# Changes to a minibinder against a YHS domain protein

The target is a YHS domain protein from Bacteroidota.

Target sequence: MKNTAILLFVFMSSIVYAQNKKADDFNLSKTRLAVQGYDVFSYFNDEPKEGDKAIQSTVEGVHYYFSSQKNKALFDKNPNRYIPKYGGWCAYAMSRGDTVSINPEAYLIQDDSLYLFYKTRFTNTITKWKKTPKDYQKKADTHWNQ

Starting binder sequence: SEEKKMRNMMKLMALKKKLMKEKDAIMKKVYKKLKAEADALAAEAKGALGGDDGAKAADQVYSEMEDKVMDKTVSLDREIKRKLDAEEARLQ

Here is the predicted structure of the unmutated complex.
Amino acid sequence: MKNTAILLFVFMSSIVYAQNKKADDFNLSKTRLAVQGYDVFSYFNDEPKEGDKAIQSTVEGVHYYFSSQKNKALFDKNPNRYIPKYGGWCAYAMSRGDTVSINPEAYLIQDDSLYLFYKTRFTNTITKWKKTPKDYQKKADTHWNQ
Amino acid sequence: SEEKKMRNMMKLMALKKKLMKEKDAIMKKVYKKLKAEADALAAEAKGALGGDDGAKAADQVYSEMEDKVMDKTVSLDREIKRKLDAEEARLQ
């Protein structure tokens, strides 16, 4: 009984640690600001907007700016609903096991989640992602959760 | 001081603009070269395999070219960030 409980605790601790990502794993500025200060809720209205430093929330050490008090309030009710996948790293690069920053205007809402992408005039990773989005999602999920 | 912070920010913005312009020039050359290589390989694959297999092989060639372009642009972005961070530290 006692030895079984210890084994289960060690196993559960390993699973929890492996599943939990921390702010240090996220794509953040030096001041721990997410998404270069864009309002993460605004993406769900298909209108990404730069947030205001005066209108912010902090979630597990990560700062999020909002373009309105309304958006902040909606975010605060269920933050994980609106936080971008993969800590705000490029979703396509994550499918390759790499952490690459993003253009905040390069996004996709897929299965009600926010995905962000690397984009330059020579490279648009959204177009590659859209060719087989479920396959890339599986690969990115696998890499992110390692 | 606030005046020093503003001058330093303007210096960093000017350096970033210069480096981004240099990156663009480099990427024009890199993209042209990689595209020409991909076109040749895709044409060879289509001629050798034909039909569906040739088309799939050509798509794979272009997919690999796109990844090489991405890898180069990302490498240049990281170099630019390192240079900007070093200049910011020097200005302090």

All structures and binding outcomes here are computed predictions, not measurements.

Trial 1. The change is Asp24 to Glu, in binder helix 1, where the aspartate forms a salt bridge with target Arg121 and touches Phe122. With this change, the complex is predicted to form less readily than with the starting design, which is kept. Glu24 holds no steady contact, the binder shifts, and its Met27 and Val69 leave Phe122. The longer acidic side chain probably fits poorly despite its unchanged charge.

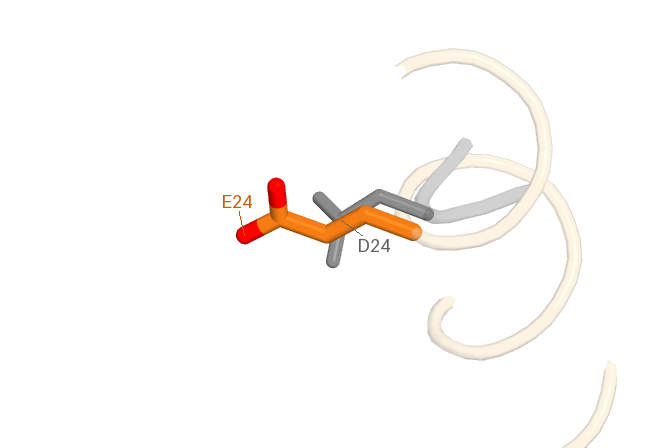
Asp24 to Glu, with the old binder overlaid on the new pose, the old side chain gray and the new orange; target residues, blue in close-ups, are too distant to appear. In every panel, a dashed line is a polar contact in that particular model; only those that persist from model to model count as bonds in the text.

Trial 2. Lys29 to Pro replaces a helix 1 residue that has no steady target contact. The predicted effect on binding is an improvement, and this becomes the best design so far. Pro29 makes no steady contact either, so the contacts do not explain the gain. Proline tends to bend helices and might act through the binder's shape.

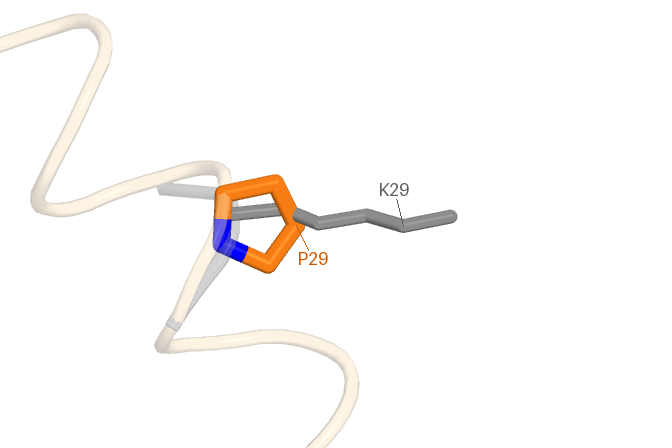
Lys29 to Pro, with no target residue near enough to draw.

Trial 3. Asp67 to Trp replaces a helix 2 residue that hydrogen-bonds to target Tyr92, touches Arg96 and pairs with Lys128. The outcome is a predicted loss of binding, and the change is dropped. Trp67 keeps the Tyr92 bond and lies against Tyr92, Ala93 and Arg96, but the salt bridge disappears, as do binder Ser63's bonds to Lys128. Extra packing apparently cannot replace a negative charge here.

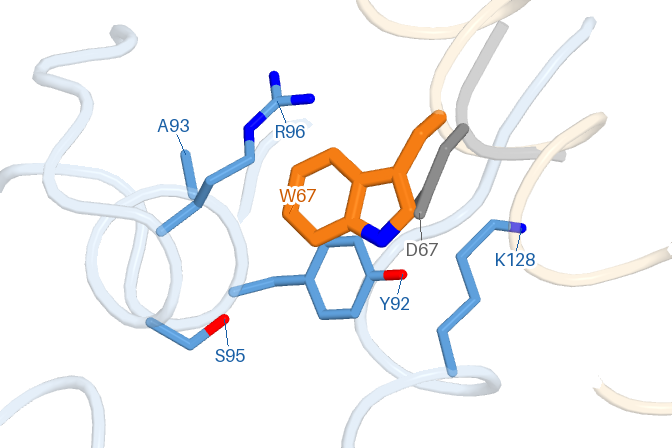
Asp67 to Trp, with target Tyr92, Ala93, Ser95, Arg96 and Lys128.

Trial 4. Asp77 to Phe and Asp85 to Leu alter helix 2, where Asp77 hydrogen-bonds to target Tyr118 and Asp85 pairs with target Lys30. The computed call is far worse, and neither is kept. Phe77 rests on target Val100 and Tyr118 without the hydrogen bond, while Leu85 has no steady partner. Either lost polar contact could be responsible.

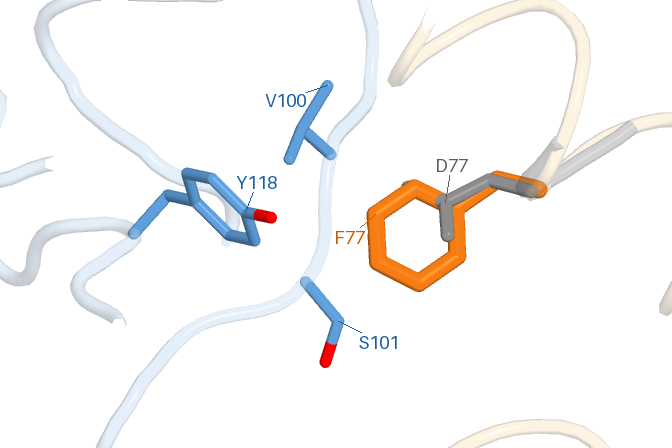
Asp77 to Phe, the old binder overlaid on the new pose, with target Val100, Ser101 and Tyr118.

Trial 5. Asp71 to Glu and Asp77 to Leu replace helix 2 residues that pair with target Arg96 and hydrogen-bond to Tyr118, respectively. Incorporating both is expected to reduce affinity sharply, so they are dropped. The binder cannot be placed reliably on the target, leaving the new contacts and each change's share unknown.

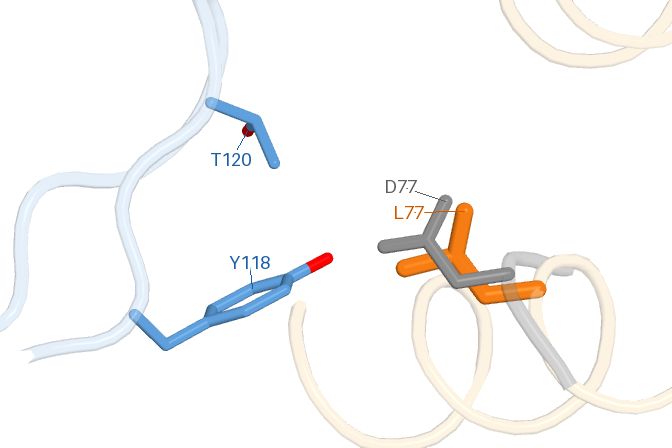
Asp77 to Leu, overlaid on the earlier pose, with target Tyr118 and Thr120.

Trial 6. Asp24 to Leu replaces the binder's salt-bridge partner for target Arg121. The thing to know is that it leaves predicted binding about the same, and Asp24 stays. Leu24 lies against target Arg121 and Phe122, and binder Thr73 also reaches Phe122. Nonpolar packing plausibly makes up for the lost charge pair.

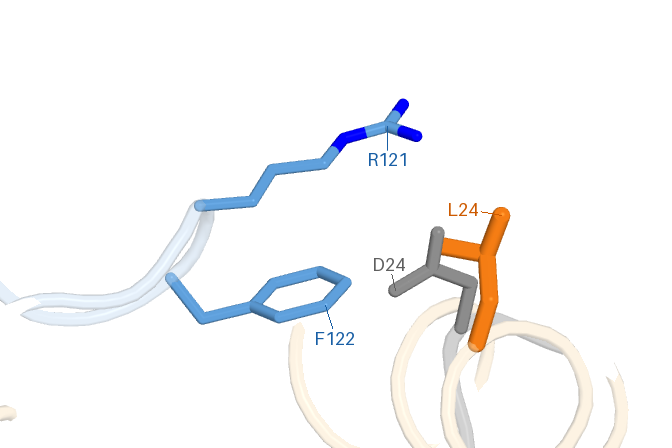
Asp24 to Leu, with target Arg121 and Phe122.

Trial 7. Arg78 to Ala comes with Glu88 to Asp, both in helix 2. Arg78 pairs with target Asp98 and hydrogen-bonds to the Thr99 backbone, while Glu88 pairs with target Lys30. With both changes, the complex is predicted to form far less readily, and neither is kept. No reliable bound arrangement emerges. Alanine cannot make arginine's polar contacts, a possible cause that this pair does not isolate.

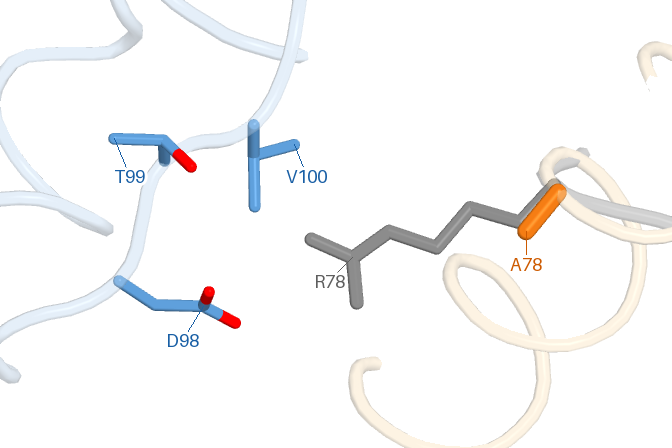
Arg78 to Ala, overlaid on the earlier pose, with target Asp98, Thr99 and Val100.

Trial 8. Glu88 to Ser removes a binder charge paired with target Lys30. Against the best design so far, the modelled effect is neutral, and Glu88 stays. Ser88 has no steady contact, so this salt bridge seems dispensable, which points toward Arg78 as the likelier source of the loss in trial 7.

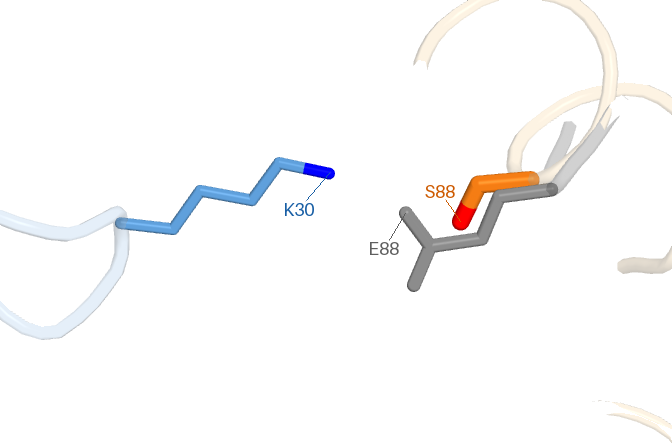
Glu88 to Ser, with target Lys30.

Trial 9. Asp77 to Met replaces a binder side chain that hydrogen-bonds to target Tyr118. The outcome is a large predicted loss of binding, and the change is dropped. Met77 finds no steady partner, and binder Met27 and Val69 lose target Phe122. The aspartate's hydrogen bond probably helps seat the wider interface.

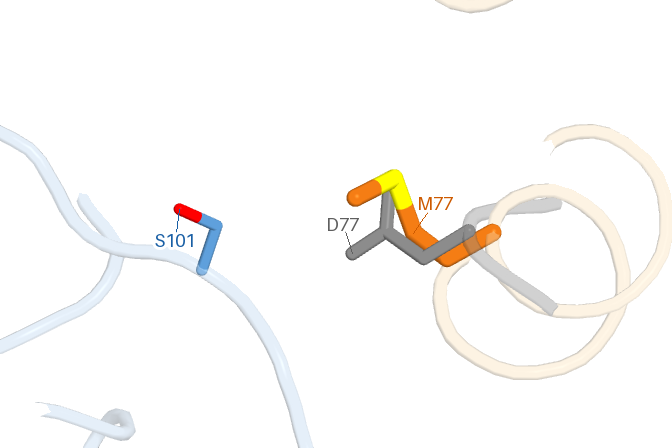
Asp77 to Met, the old binder overlaid on the new pose, with target Ser101.

Trial 10. Met27 to Leu alters a helix 1 residue resting on target Phe122. The computed call is far worse, so Met27 stays. Leu27 still touches Phe122, but binder Val69 no longer does, and binder Thr73 and Val74 lose backbone hydrogen bonds to target Tyr118. Branched leucine may fit around the ring less well than flexible methionine, disturbing helix 2.

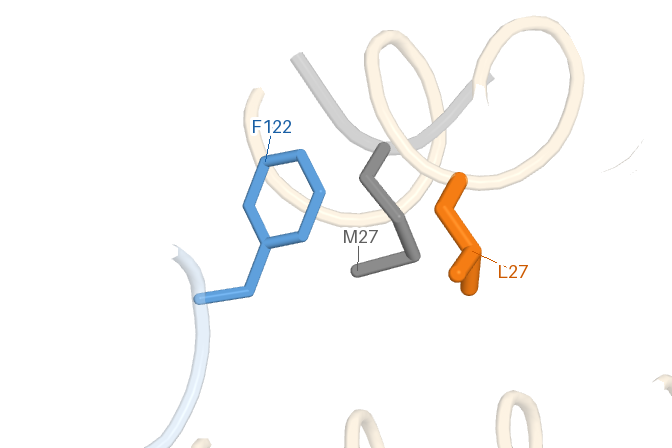
Met27 to Leu, with target Phe122.

Trial 11. Tyr31 to Glu replaces another helix 1 residue lying against target Phe122. Incorporating it is expected to reduce affinity, and it is dropped. Glu31 still touches Phe122 and hydrogen-bonds to target Tyr118, Thr120 and Thr123, but the binder shifts and its Met27 and Lys28 leave Phe122. The new bonds apparently do not repay the disrupted packing.

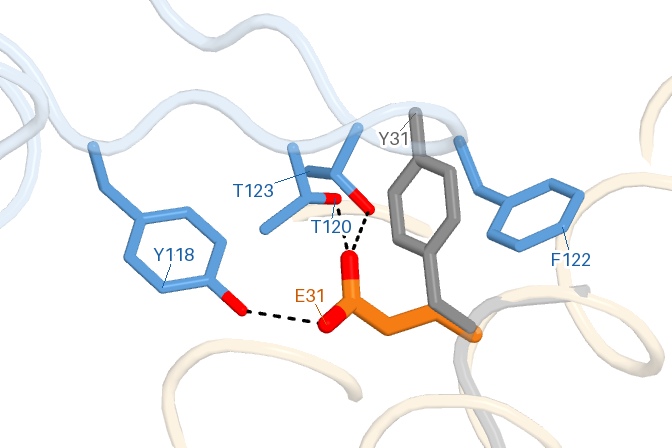
Tyr31 to Glu, the old binder overlaid on the new pose, with target Tyr118, Thr120, Phe122 and Thr123.

Trial 12. Asp24 to Ile and Asp77 to Leu replace binder partners of target Arg121 and Tyr118, respectively. The main point is that they greatly weaken the predicted interaction, and neither is kept. The binder's placement is too uncertain to read contacts. Trials 6 and 9 suggest position 77 as the cause, though neither tests these exact side chains.

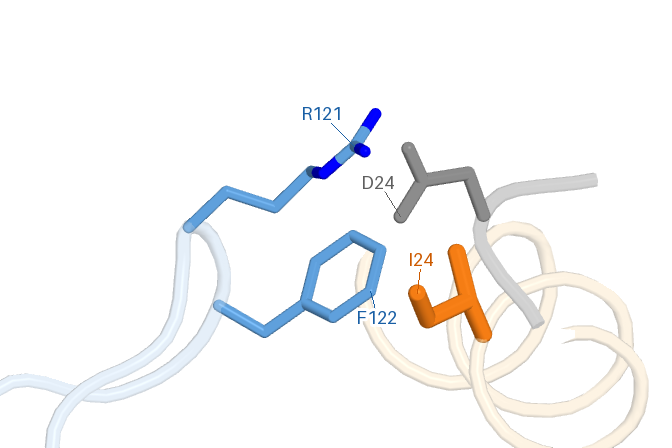
Asp24 to Ile, with target Arg121 and Phe122.

Trial 13. Ser63 to Thr and Asp77 to Ser alter helix 2 residues that hydrogen-bond to target Lys128 and Tyr118, respectively. With both, the complex is predicted to form far less readily, so they are dropped. Thr63 only grazes target Tyr92, Lys128 and Tyr136, Ser77 scarcely reaches Tyr118, and binder Thr73 and Val74 lose their backbone bonds to it. Serine may be too short to replace aspartate, although Thr63 could also contribute.

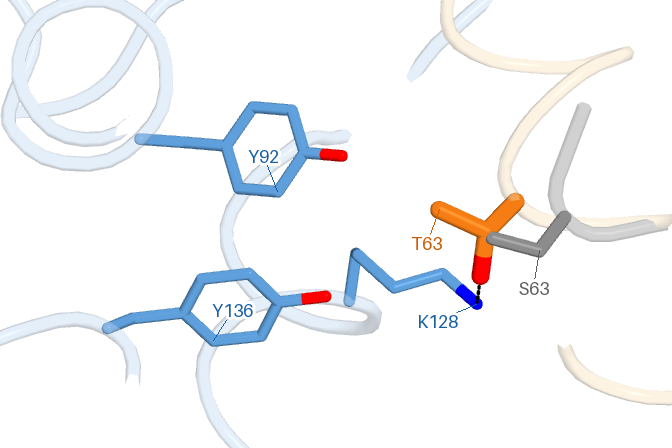
Ser63 to Thr, with target Tyr92, Lys128 and Tyr136.

Trial 14. Lys28 to Arg comes with Glu88 to Ser. Binder Lys28 touches target Phe122 and sits near the likewise positive Arg121, while Glu88 pairs with target Lys30. The predicted effect is neutral, and neither is adopted. Arg28 keeps both the packing and the like-charge neighbour, and Ser88 only brushes Lys30. Exchanging positive residues presumably leaves any repulsion in place.

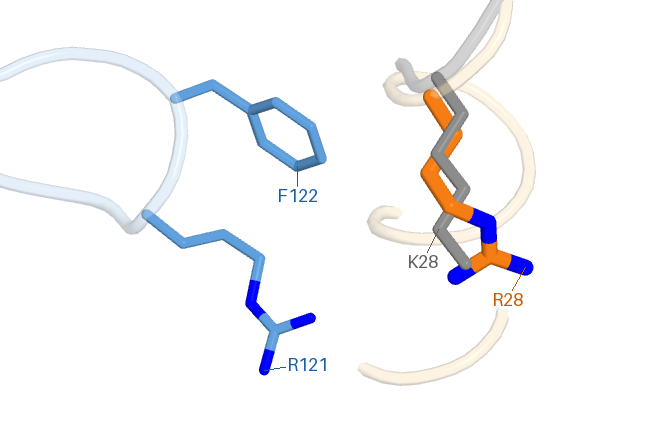
Lys28 to Arg, with target Arg121 and Phe122.

Trial 15. Glu66 to Asp shortens a helix 2 side chain lying against target Lys128. The outcome is no real change in predicted binding, and Glu66 stays. Asp66 makes only glancing contact with target Thr123 and Lys128, suggesting that close packing here contributes little.

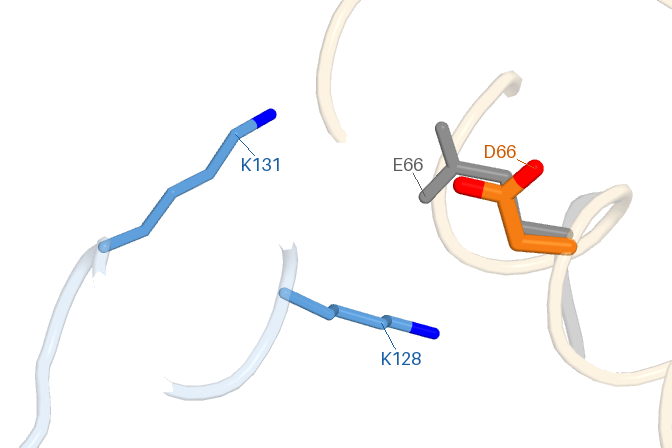
Glu66 to Asp, with target Lys128 and Lys131.

Trial 16. Asp24 to Met and Met27 to Leu replace helix 1 residues that pair with target Arg121 and touch Phe122, respectively. The computed call is far worse, and both are dropped. Both new residues touch Phe122, and Met24 also meets Arg121, but binder Lys28 leaves Phe122 and binder Thr73 loses its hydrogen bonds to target Tyr118. Given trial 10, Leu27 alone could account for the loss.

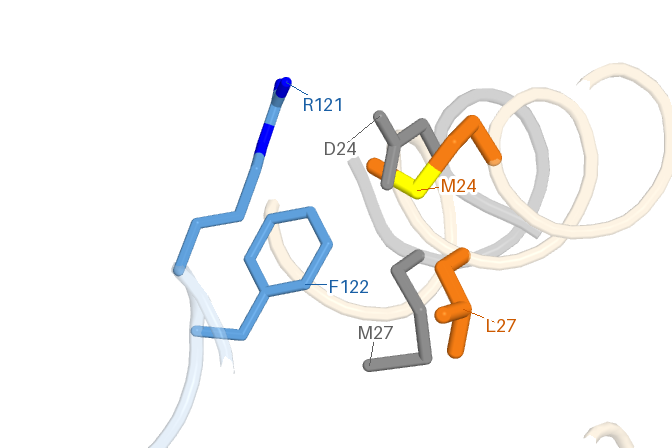
Asp24 to Met and Met27 to Leu, with target Arg121 and Phe122.

Trial 17. Lys28 to Glu comes with Thr73 to Asp. Binder Lys28 lies on target Phe122 near the positive Arg121, while Thr73, in helix 2, touches and hydrogen-bonds to target Tyr118. Incorporating both is expected to boost affinity, and this becomes the best design so far. Glu28 keeps Phe122 and forms a salt bridge with Arg121. Asp73 keeps the Tyr118 contacts and adds hydrogen bonds to target Thr120 and Thr123. Turning repulsion into attraction and offering a carboxylate to clustered hydroxyls could both help, but neither is tested alone.

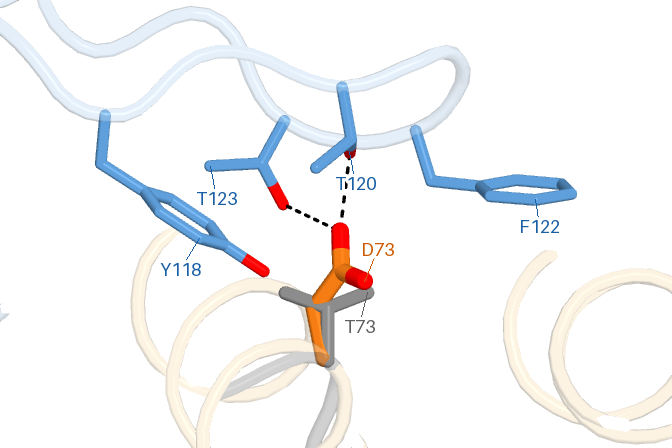
Thr73 to Asp, with target Tyr118, Thr120, Phe122 and Thr123.

Trial 18. Ser63 to Asp and Met70 to Phe alter helix 2. Ser63 hydrogen-bonds to target Lys128, and Met70 nestles among target Tyr92, Ala93, Tyr118, Thr123 and Thr125. The thing to know is that together they leave predicted binding about the same, and neither is adopted. Asp63 forms a salt bridge with Lys128, and Phe70 keeps methionine's partners and adds target Arg96, but binder Val74 loses its backbone bond to Tyr118. Gains and losses may cancel.

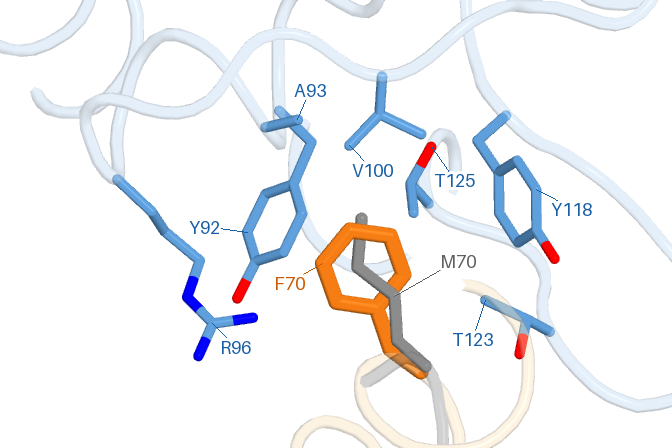
Met70 to Phe, with target Tyr92, Ala93, Arg96, Val100, Tyr118, Thr123 and Thr125.

The best design overall comes from trial 17 and carries Lys28 to Glu, Lys29 to Pro and Thr73 to Asp. It is predicted to bind far better than the starting design, with a confidently modelled interface.

Final binder sequence: SEEKKMRNMMKLMALKKKLMKEKDAIMEPVYKKLKAEADALAAEAKGALGGDDGAKAADQVYSEMEDKVMDKDVSLDREIKRKLDAEEARLQ

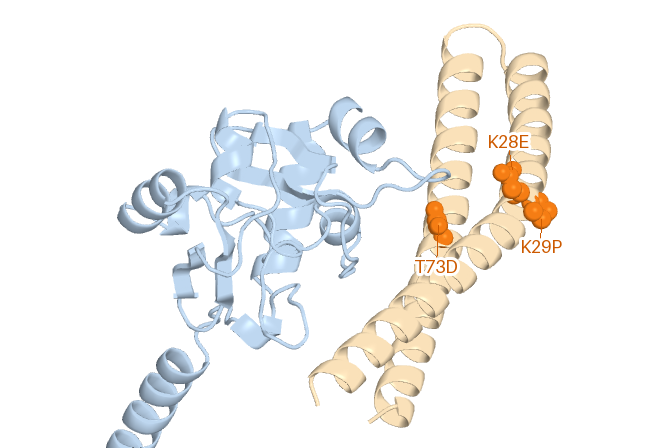
The final complex, with the target pale blue, the binder pale orange and side chains that differ from the start as orange spheres.

The predictions favor a binder that surrounds target Phe122 with nonpolar surface, from Met27, Tyr31 and Val69, and offers hydrogen-bonding acids, Asp73 and Asp77, to the loop around target Tyr118. Binder Met70 and Val74 supply neighbouring hydrophobic packing, and phenylalanine at 70 is tolerated alongside aspartate at 63. Proline at 29 is favored for reasons the contacts do not reveal.

They also favor complementary charges: binder Glu28 at target Arg121, binder Asp67 at target Lys128, binder Asp71 at target Arg96 and binder Arg78 at target Asp98. The evidence for positions 28, 71, 73 and 78 comes only from paired changes. The binder has some latitude elsewhere, tolerating leucine at 24, aspartate at 66 and serine at 88.

The predictions argue most consistently against replacing binder Asp77, since every variant lacking it fares far worse. They also disfavor leucine at 27, tryptophan at 67 and glutamate at 24 or 31. Even a conservative change, or one that adds contacts locally, can lower predicted binding when contacts around target Phe122, Tyr118 or Lys128 are lost.